# Editing a minibinder against UPF0122 protein SAMN04487792_0668

The starting design was a 63-residue minibinder that laid its second and third helices against a helical stretch of the target, UPF0122 protein SAMN04487792_0668. Nothing was measured here: all structures and effects on binding came from prediction.

Target sequence: MDELEKNETIGDLYAYYGKLLTKSQQNYFEDYYYNDLSLSEIAANHQVSRQAVYDNLRRCRKLLFNYEEKLQMQKEYNEIEQALASLSEIVKQKKQDQALSLINDLLAKMRGE

Starting binder: SPITEEEREKNDKELAKALAEIIEKKGKTVEGIVSFLDVTKDNPRLVSKEVLIEAIEELLKLL

Structure prediction before any mutation:
């Protein structure tokens, strides 16, 4: 199901925001995404219906994406990652004007948030 | 990338150790700061934002 897709994005969101979920939500999420249990296996383990497991996981994903919409930690760290990679290369190539420009833009961005 | 929680924790510890060794051996030179940034660029979340700002500010002073 596309609703419960396993990808790097949902894993990053859980790393940032998983502690904001309830312990029960964390257990369902980890069973499905980290331990690769099927919905049926999770349902059996928790003595609930398969639909209840699906609904819980769907709610977990919605919460994680809502947190990212408001807090944008994944977006911020991705942008910092790209800027640091560029800065490292520009400095190694001794492109001083480009390095100074990138440094000032990066500092303004990191301080302005 | 589907890595286990144990593998992620190990990678984080290895990164933190590498960062500490760079700071101790190279200090606040252009080469040291570039090495520090090279180690952090793939995982900037492992270093506080304040430490990253300080490193970038030191680089600015040296350029």
């Amino acid at each position: 199901m596309d609703e419960l897709e396993k990808n790097e994005t949902i894993g990053d969101l859980y790393a940032y925001y998983g502690k904001l979920l309830t312990k029960s939500q964390q257990n369902y999420f980890e069973d499905y995404y980290y331990n690769d249990l099927s919905l049926s296996e999770i349902a059996a383990n928790h003595q609930v219906s398969r639909q209840a497991v699906y609904d819980n996981l769907r709610r977990c994903r919605k919460l994680l994406f809502n947190y990212e919409e408001k807090l944008q930690m994944q977006k911020e760290y991705n942008e910092i990652e790209q800027a640091l990679a560029s800065l490292s290369e520009i400095v190694k190539q001794k492109k001083q004007d480009q390095a100074l420009s990138l440094i000032n833009d990066l500092l303004a961005k990191m301080r302005g948030e | 990338s589907p890595i286990t929680e144990e593998e992620r924790e190990k990678n984080d510890k290895e990164l933190a150790k590498a960062l500490a060794e760079i700071i101790e051996k190279k200090g606040k030179t252009v080469e040291g700061i570039v090495s520090f940034l090279d180690v952090t660029k793939d995982n900037p979340r492992l270093v506080s934002k304040e430490v990253l700002i300080e490193a970038i500010e030191e680089l600015l002073k040296l350029l």

Binder helix 2 ran along the target from Y77 to K92, while helix 3 covered target I103, L106, L107 and M110. Salt bridges joined binder D38, K49 and E57 to target K92, E76 and R111, respectively. All edits below are to the binder.

## Mutant 1: R8Q, L37H, I53F, L63M

Together, these four edits were expected to reduce affinity sharply. Binder I53 had rested on target L107, M110 and R111, and the terminal L63 on target L100, while R8 and L37 only grazed the target. The mutant could not be placed reliably. A bulkier ring at 53 or a polar histidine near the target's leucines may have been responsible, but neither was tested alone.

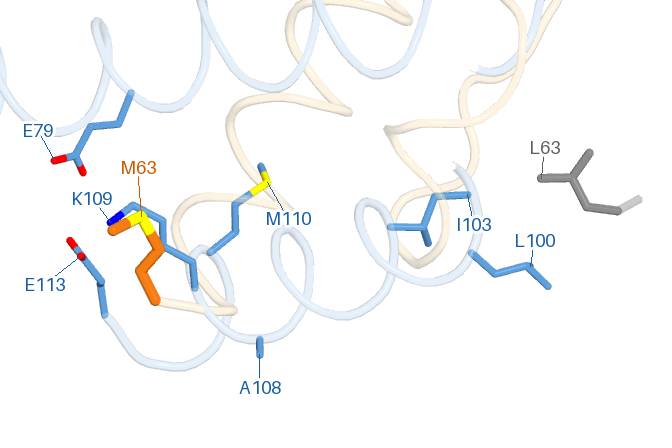
L63M, overlaid on the earlier design's pose near target L100 and I103, with the old side chain gray, the new one orange and target residues blue. Here and below, any dashes link polar atoms that lie close in one sampled model; the text counts only contacts that most of the models share.

## Mutant 2: V34A, K41L, R45A, L59F

This set was expected to reduce affinity. Shrinking binder V34 cost its packing on target V91 and K92, and F59 kept target L87 and I103 but lost V91. Binder L41 still lay on target L84 and A85, and A45 on target Y77. Other contacts shifted both ways, so no single edit could be blamed.

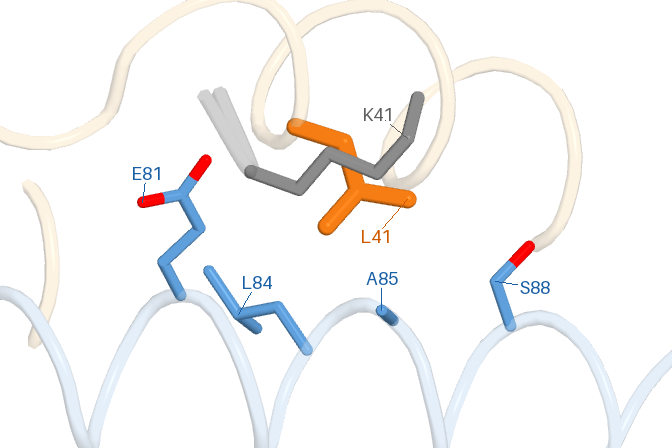
K41L beside target E81, L84, A85 and S88.

## Mutant 3: T40V

T40V left expected affinity essentially unchanged. Replacing a hydroxyl with a methyl made this helix 2 position more hydrophobic, but both side chains only brushed target L84, probably too lightly to matter. The starting design remained the current lead.

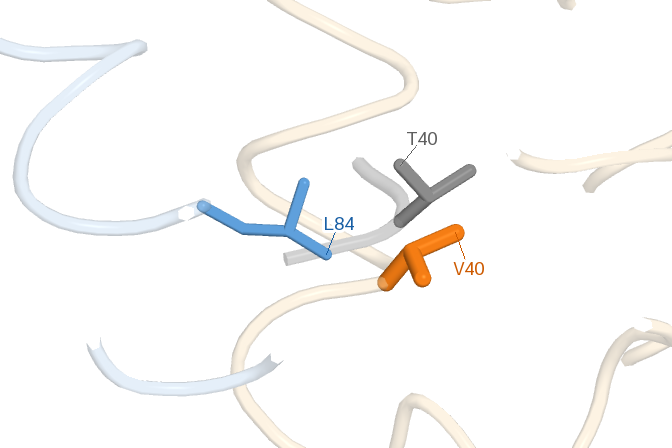
T40V next to target L84.

## Mutant 4: K49R

With K49R, affinity was expected to fall. On helix 3, the arginine kept the lysine's salt bridge to target E76 and its packing on target M110, and added a hydrogen bond to the M110 backbone. Those contacts did not explain the loss, and the edit was set aside.

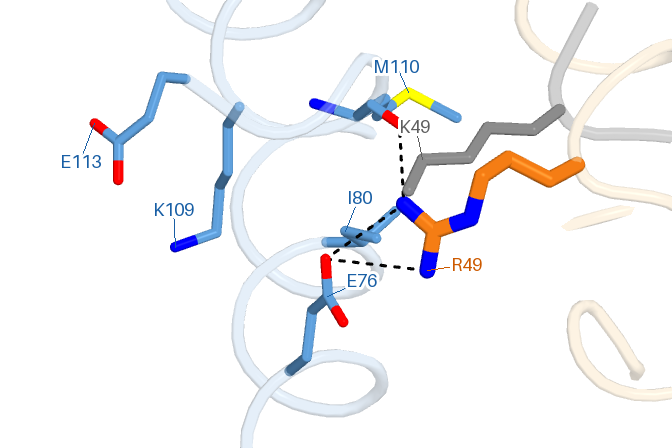
K49R with target E76, I80 and M110.

## Mutant 5: R45D

R45D was expected to weaken binding. Binder R45 had lain against target Y77, whereas the aspartate mutant had no dependable binding geometry. A short acid offers little surface to an aromatic ring, and it may also have been repelled by nearby target E81.

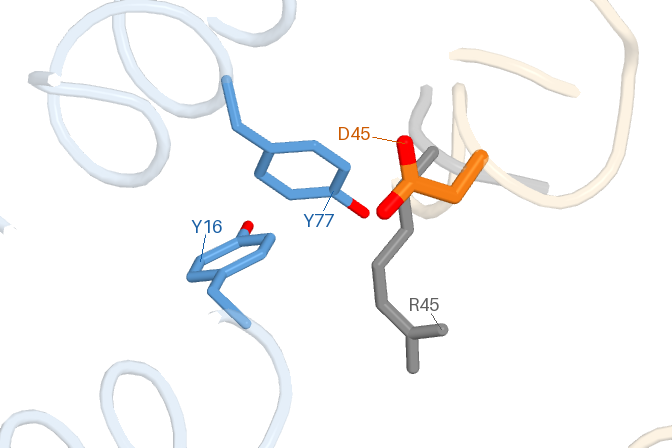
R45D near target Y16 and Y77.

## Mutant 6: R45E

Expected affinity dropped with R45E as well. Glutamate, one carbon longer than aspartate, preserved the packing on target Y77. Since both acids fared worse than arginine, negative charge looked like the shared problem.

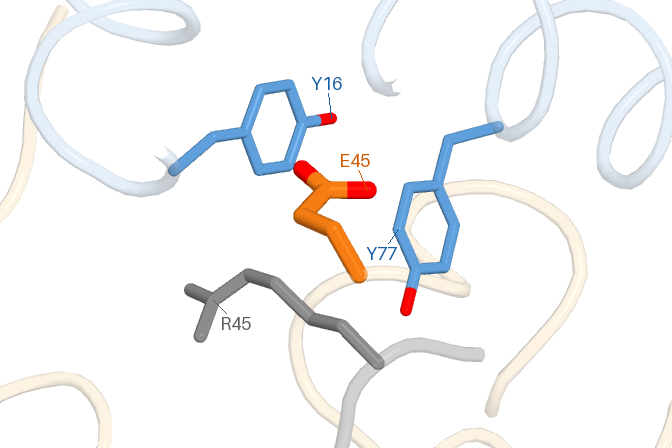
R45E near target Y16 and Y77.

## Mutant 7: D38H

The D38H edit was expected to reduce affinity. Binder D38, on helix 2, had hydrogen-bonded to target S88 and paired with target K92. With histidine, the binder's position became uncertain, so this mutant could not distinguish losing those bonds from introducing a poorly fitting ring.

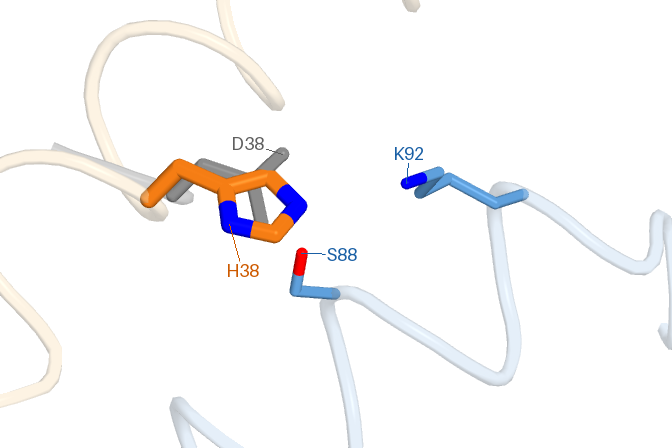
D38H opposite target S88 and K92.

## Mutant 8: P44V

P44V was expected to enhance affinity, and it became the current lead. Valine packed on the same target residues as proline, Y77, I80 and E81, while binder R45 gained contact with target Y16. Unlike proline, valine has a backbone NH to offer a helix, so it may have relaxed helix 2 while still covering this largely hydrophobic patch.

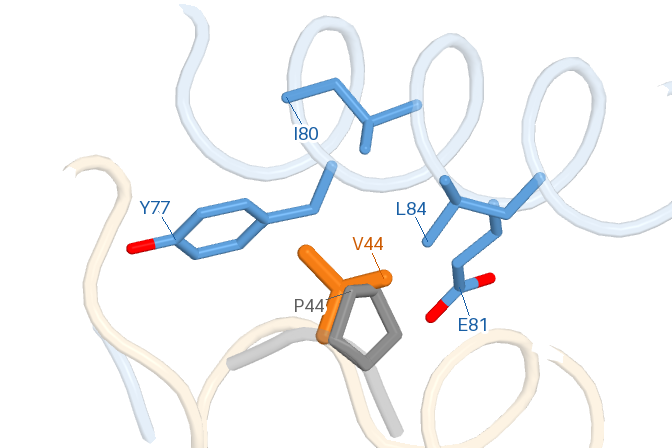
P44V against target Y77, I80, E81 and L84.

## Mutant 9: L37I

No real change in affinity was expected from L37I. In the current lead, binder L37 packed on target L87, and isoleucine packed on target L84 instead. Trading one leucine partner for another was apparently an even exchange, and L37 stayed.

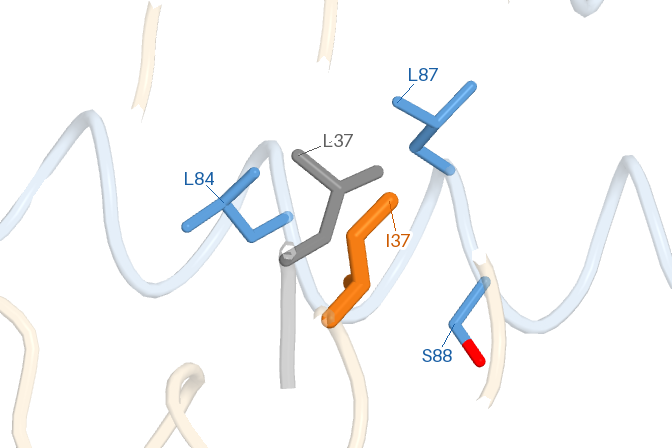
L37I among target L84, L87 and S88.

## Mutant 10: T4S

T4S was expected to be about neutral for affinity. This helix 1 position lay outside the main interface, with threonine skimming target Y34 and serine skimming target N35. There was little contact to lose, and the edit was not kept.

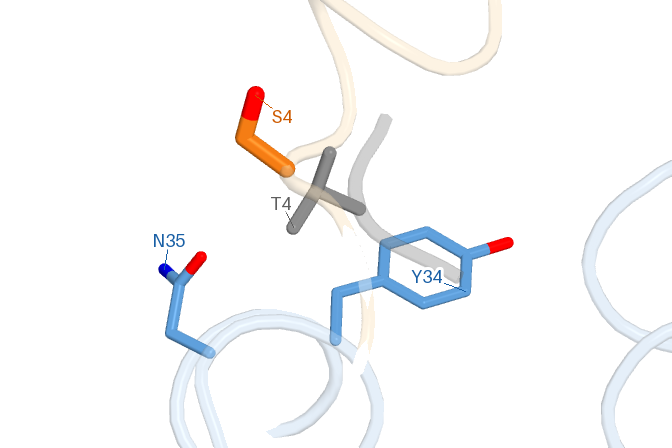
T4S near target Y34 and N35.

## Mutant 11: I3L, L37D, D42Y, K49A

A large loss of affinity was expected from this combination. Binder I3 and D42 had been marginal to the interface, but L37D put a charge where leucine had met target L87, and K49A removed the side chain that bridged to target E76 and packed on M110. No trustworthy complex emerged. Either of those two edits was a plausible cause, though neither was isolated.

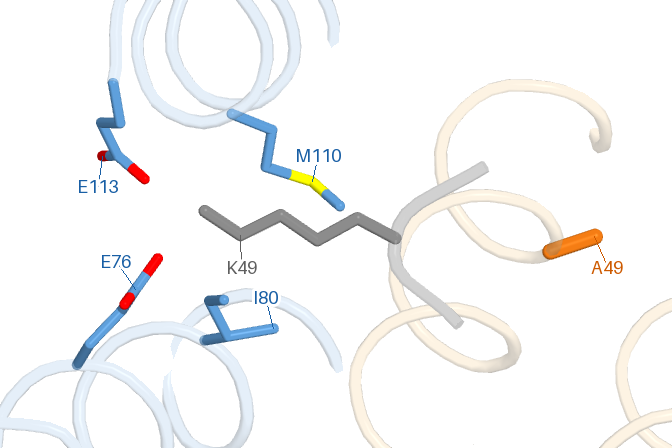
K49A, overlaid on the earlier design's pose, with target E76, I80 and M110.

## Mutant 12: D38K

D38K was expected to enhance affinity and was carried forward with P44V. The lysine gave up the aspartate's bonds to target S88 and K92 and found no stable partner. Nearby, binder I33 gained packing on target V91 and binder L37 on target S88, while other contacts, including binder V34 with V91, disappeared.

Helix 2 may have settled differently, but the contacts gave no clear reason for the gain. The original salt bridge was evidently dispensable, so its loss alone was unlikely to explain the histidine result.

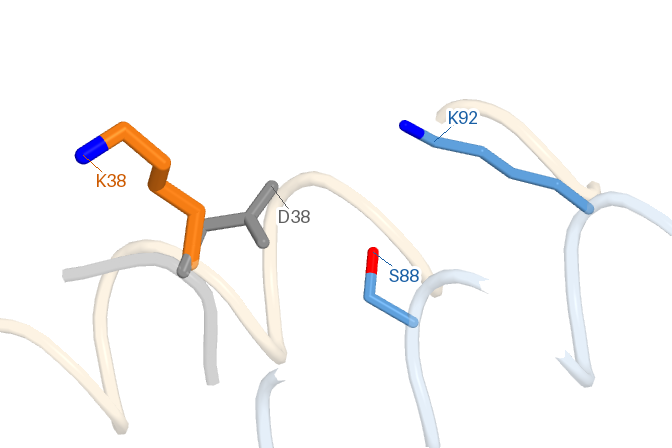
D38K opposite target S88 and K92.

## Mutant 13: T4E, T40V, K49R, L59A

These four edits were expected to raise affinity, and all entered the current lead. Binder E4 had no lasting target contact, and V40 packed on target L84 as threonine by then did. R49 matched the lysine's contacts with target E76 and M110, which now included the backbone hydrogen bond. A59 retained only a trace of the leucine's packing on target I103.

Meanwhile, binder V30 gained target V91 and K94, and binder V34 regained V91. A smaller residue at 59 might have let helix 2 sit closer, but no edit could be credited individually. On the starting design, T40V alone had been neutral and K49R unfavorable, so the surrounding sequence may have mattered.

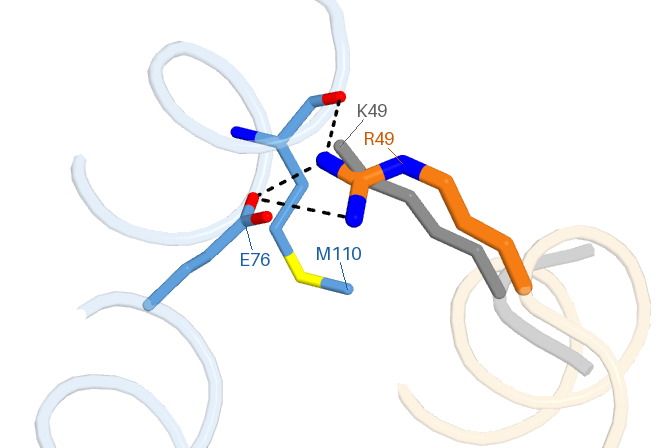
K49R with target E76 and M110.

## Mutant 14: V40Y

V40Y was expected to reduce affinity severely and was dropped. Binder V40 had packed on target L84, while the tyrosine mutant yielded no convincing arrangement. Threonine and valine had both been accommodated, suggesting too little room for an aromatic ring.

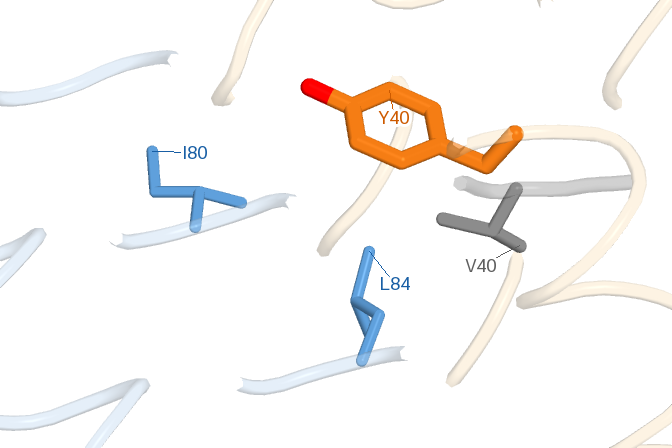
V40Y, overlaid on the earlier design's pose, beside target I80 and L84.

## Mutant 15: K41E

Expected affinity held roughly steady with K41E. Both side chains packed on target E81, L84 and A85, despite their opposite charges. The position probably contributed through the hydrocarbon part of its side chain, and the current lead kept lysine.

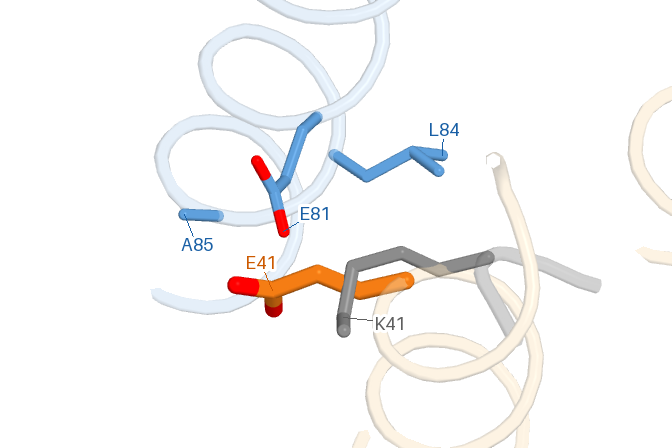
K41E against target E81, L84 and A85.

## Mutant 16: R45H

R45H made little difference to expected affinity and was not adopted. In the current lead, binder R45 packed on target Y77, hydrogen-bonded to target Y16 and N78, and formed a salt bridge with target E81. Histidine kept that packing and both hydrogen bonds, and replaced the salt bridge with another hydrogen bond. A full positive charge therefore seemed optional, although acids had fared poorly on the starting design.

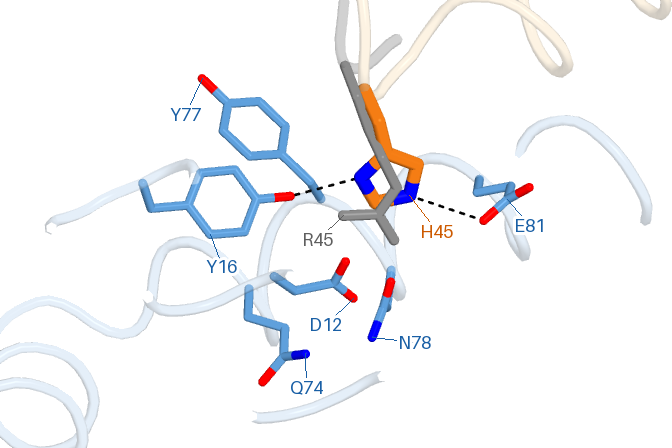
R45H surrounded by target Y16, Y77, N78 and E81.

## The best design and what this target wants

Mutant 13 was the best overall, carrying T4E, D38K, T40V, P44V, K49R and L59A. It had a confidently modelled interface and was expected to bind far more strongly than the starting design.

Final binder: SPIEEEEREKNDKELAKALAEIIEKKGKTVEGIVSFLKVVKDNVRLVSREVLIEAIEEALKLL

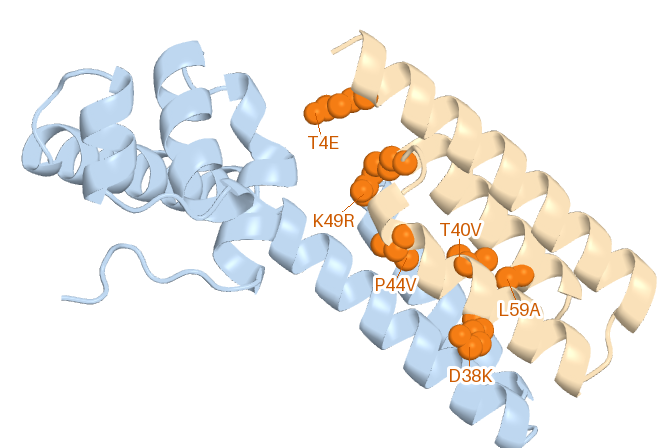
The final complex, with the target pale blue, the binder pale orange and side chains that differ from the start shown as orange spheres.

The predictions favored a continuous hydrophobic face. On helix 2, binder V30, I33, V34, L37, V40 and V44 covered the target from V91 back to Y77. Valine beat proline at binder position 44, position 40 suited a small side chain, and 37 accepted leucine or isoleucine. On helix 3, binder L52, I53, I56 and L60 covered target I103, L106, L107 and M110, with L63 reaching target L100, though none of these was tested singly.

Among the binder's polar positions, the predictions favored arginine or histidine at 45, packing on target Y77 and hydrogen-bonding to its neighbors. Every lead kept a basic residue at 49 facing target E76, and E57 facing target R111. Position 41 tolerated either charge, and 38 did better with lysine than with a salt-bridging aspartate. The predictions argued against acids at 45, histidine at 38 and tyrosine at 40, and less certainly against polar or charged residues at 37.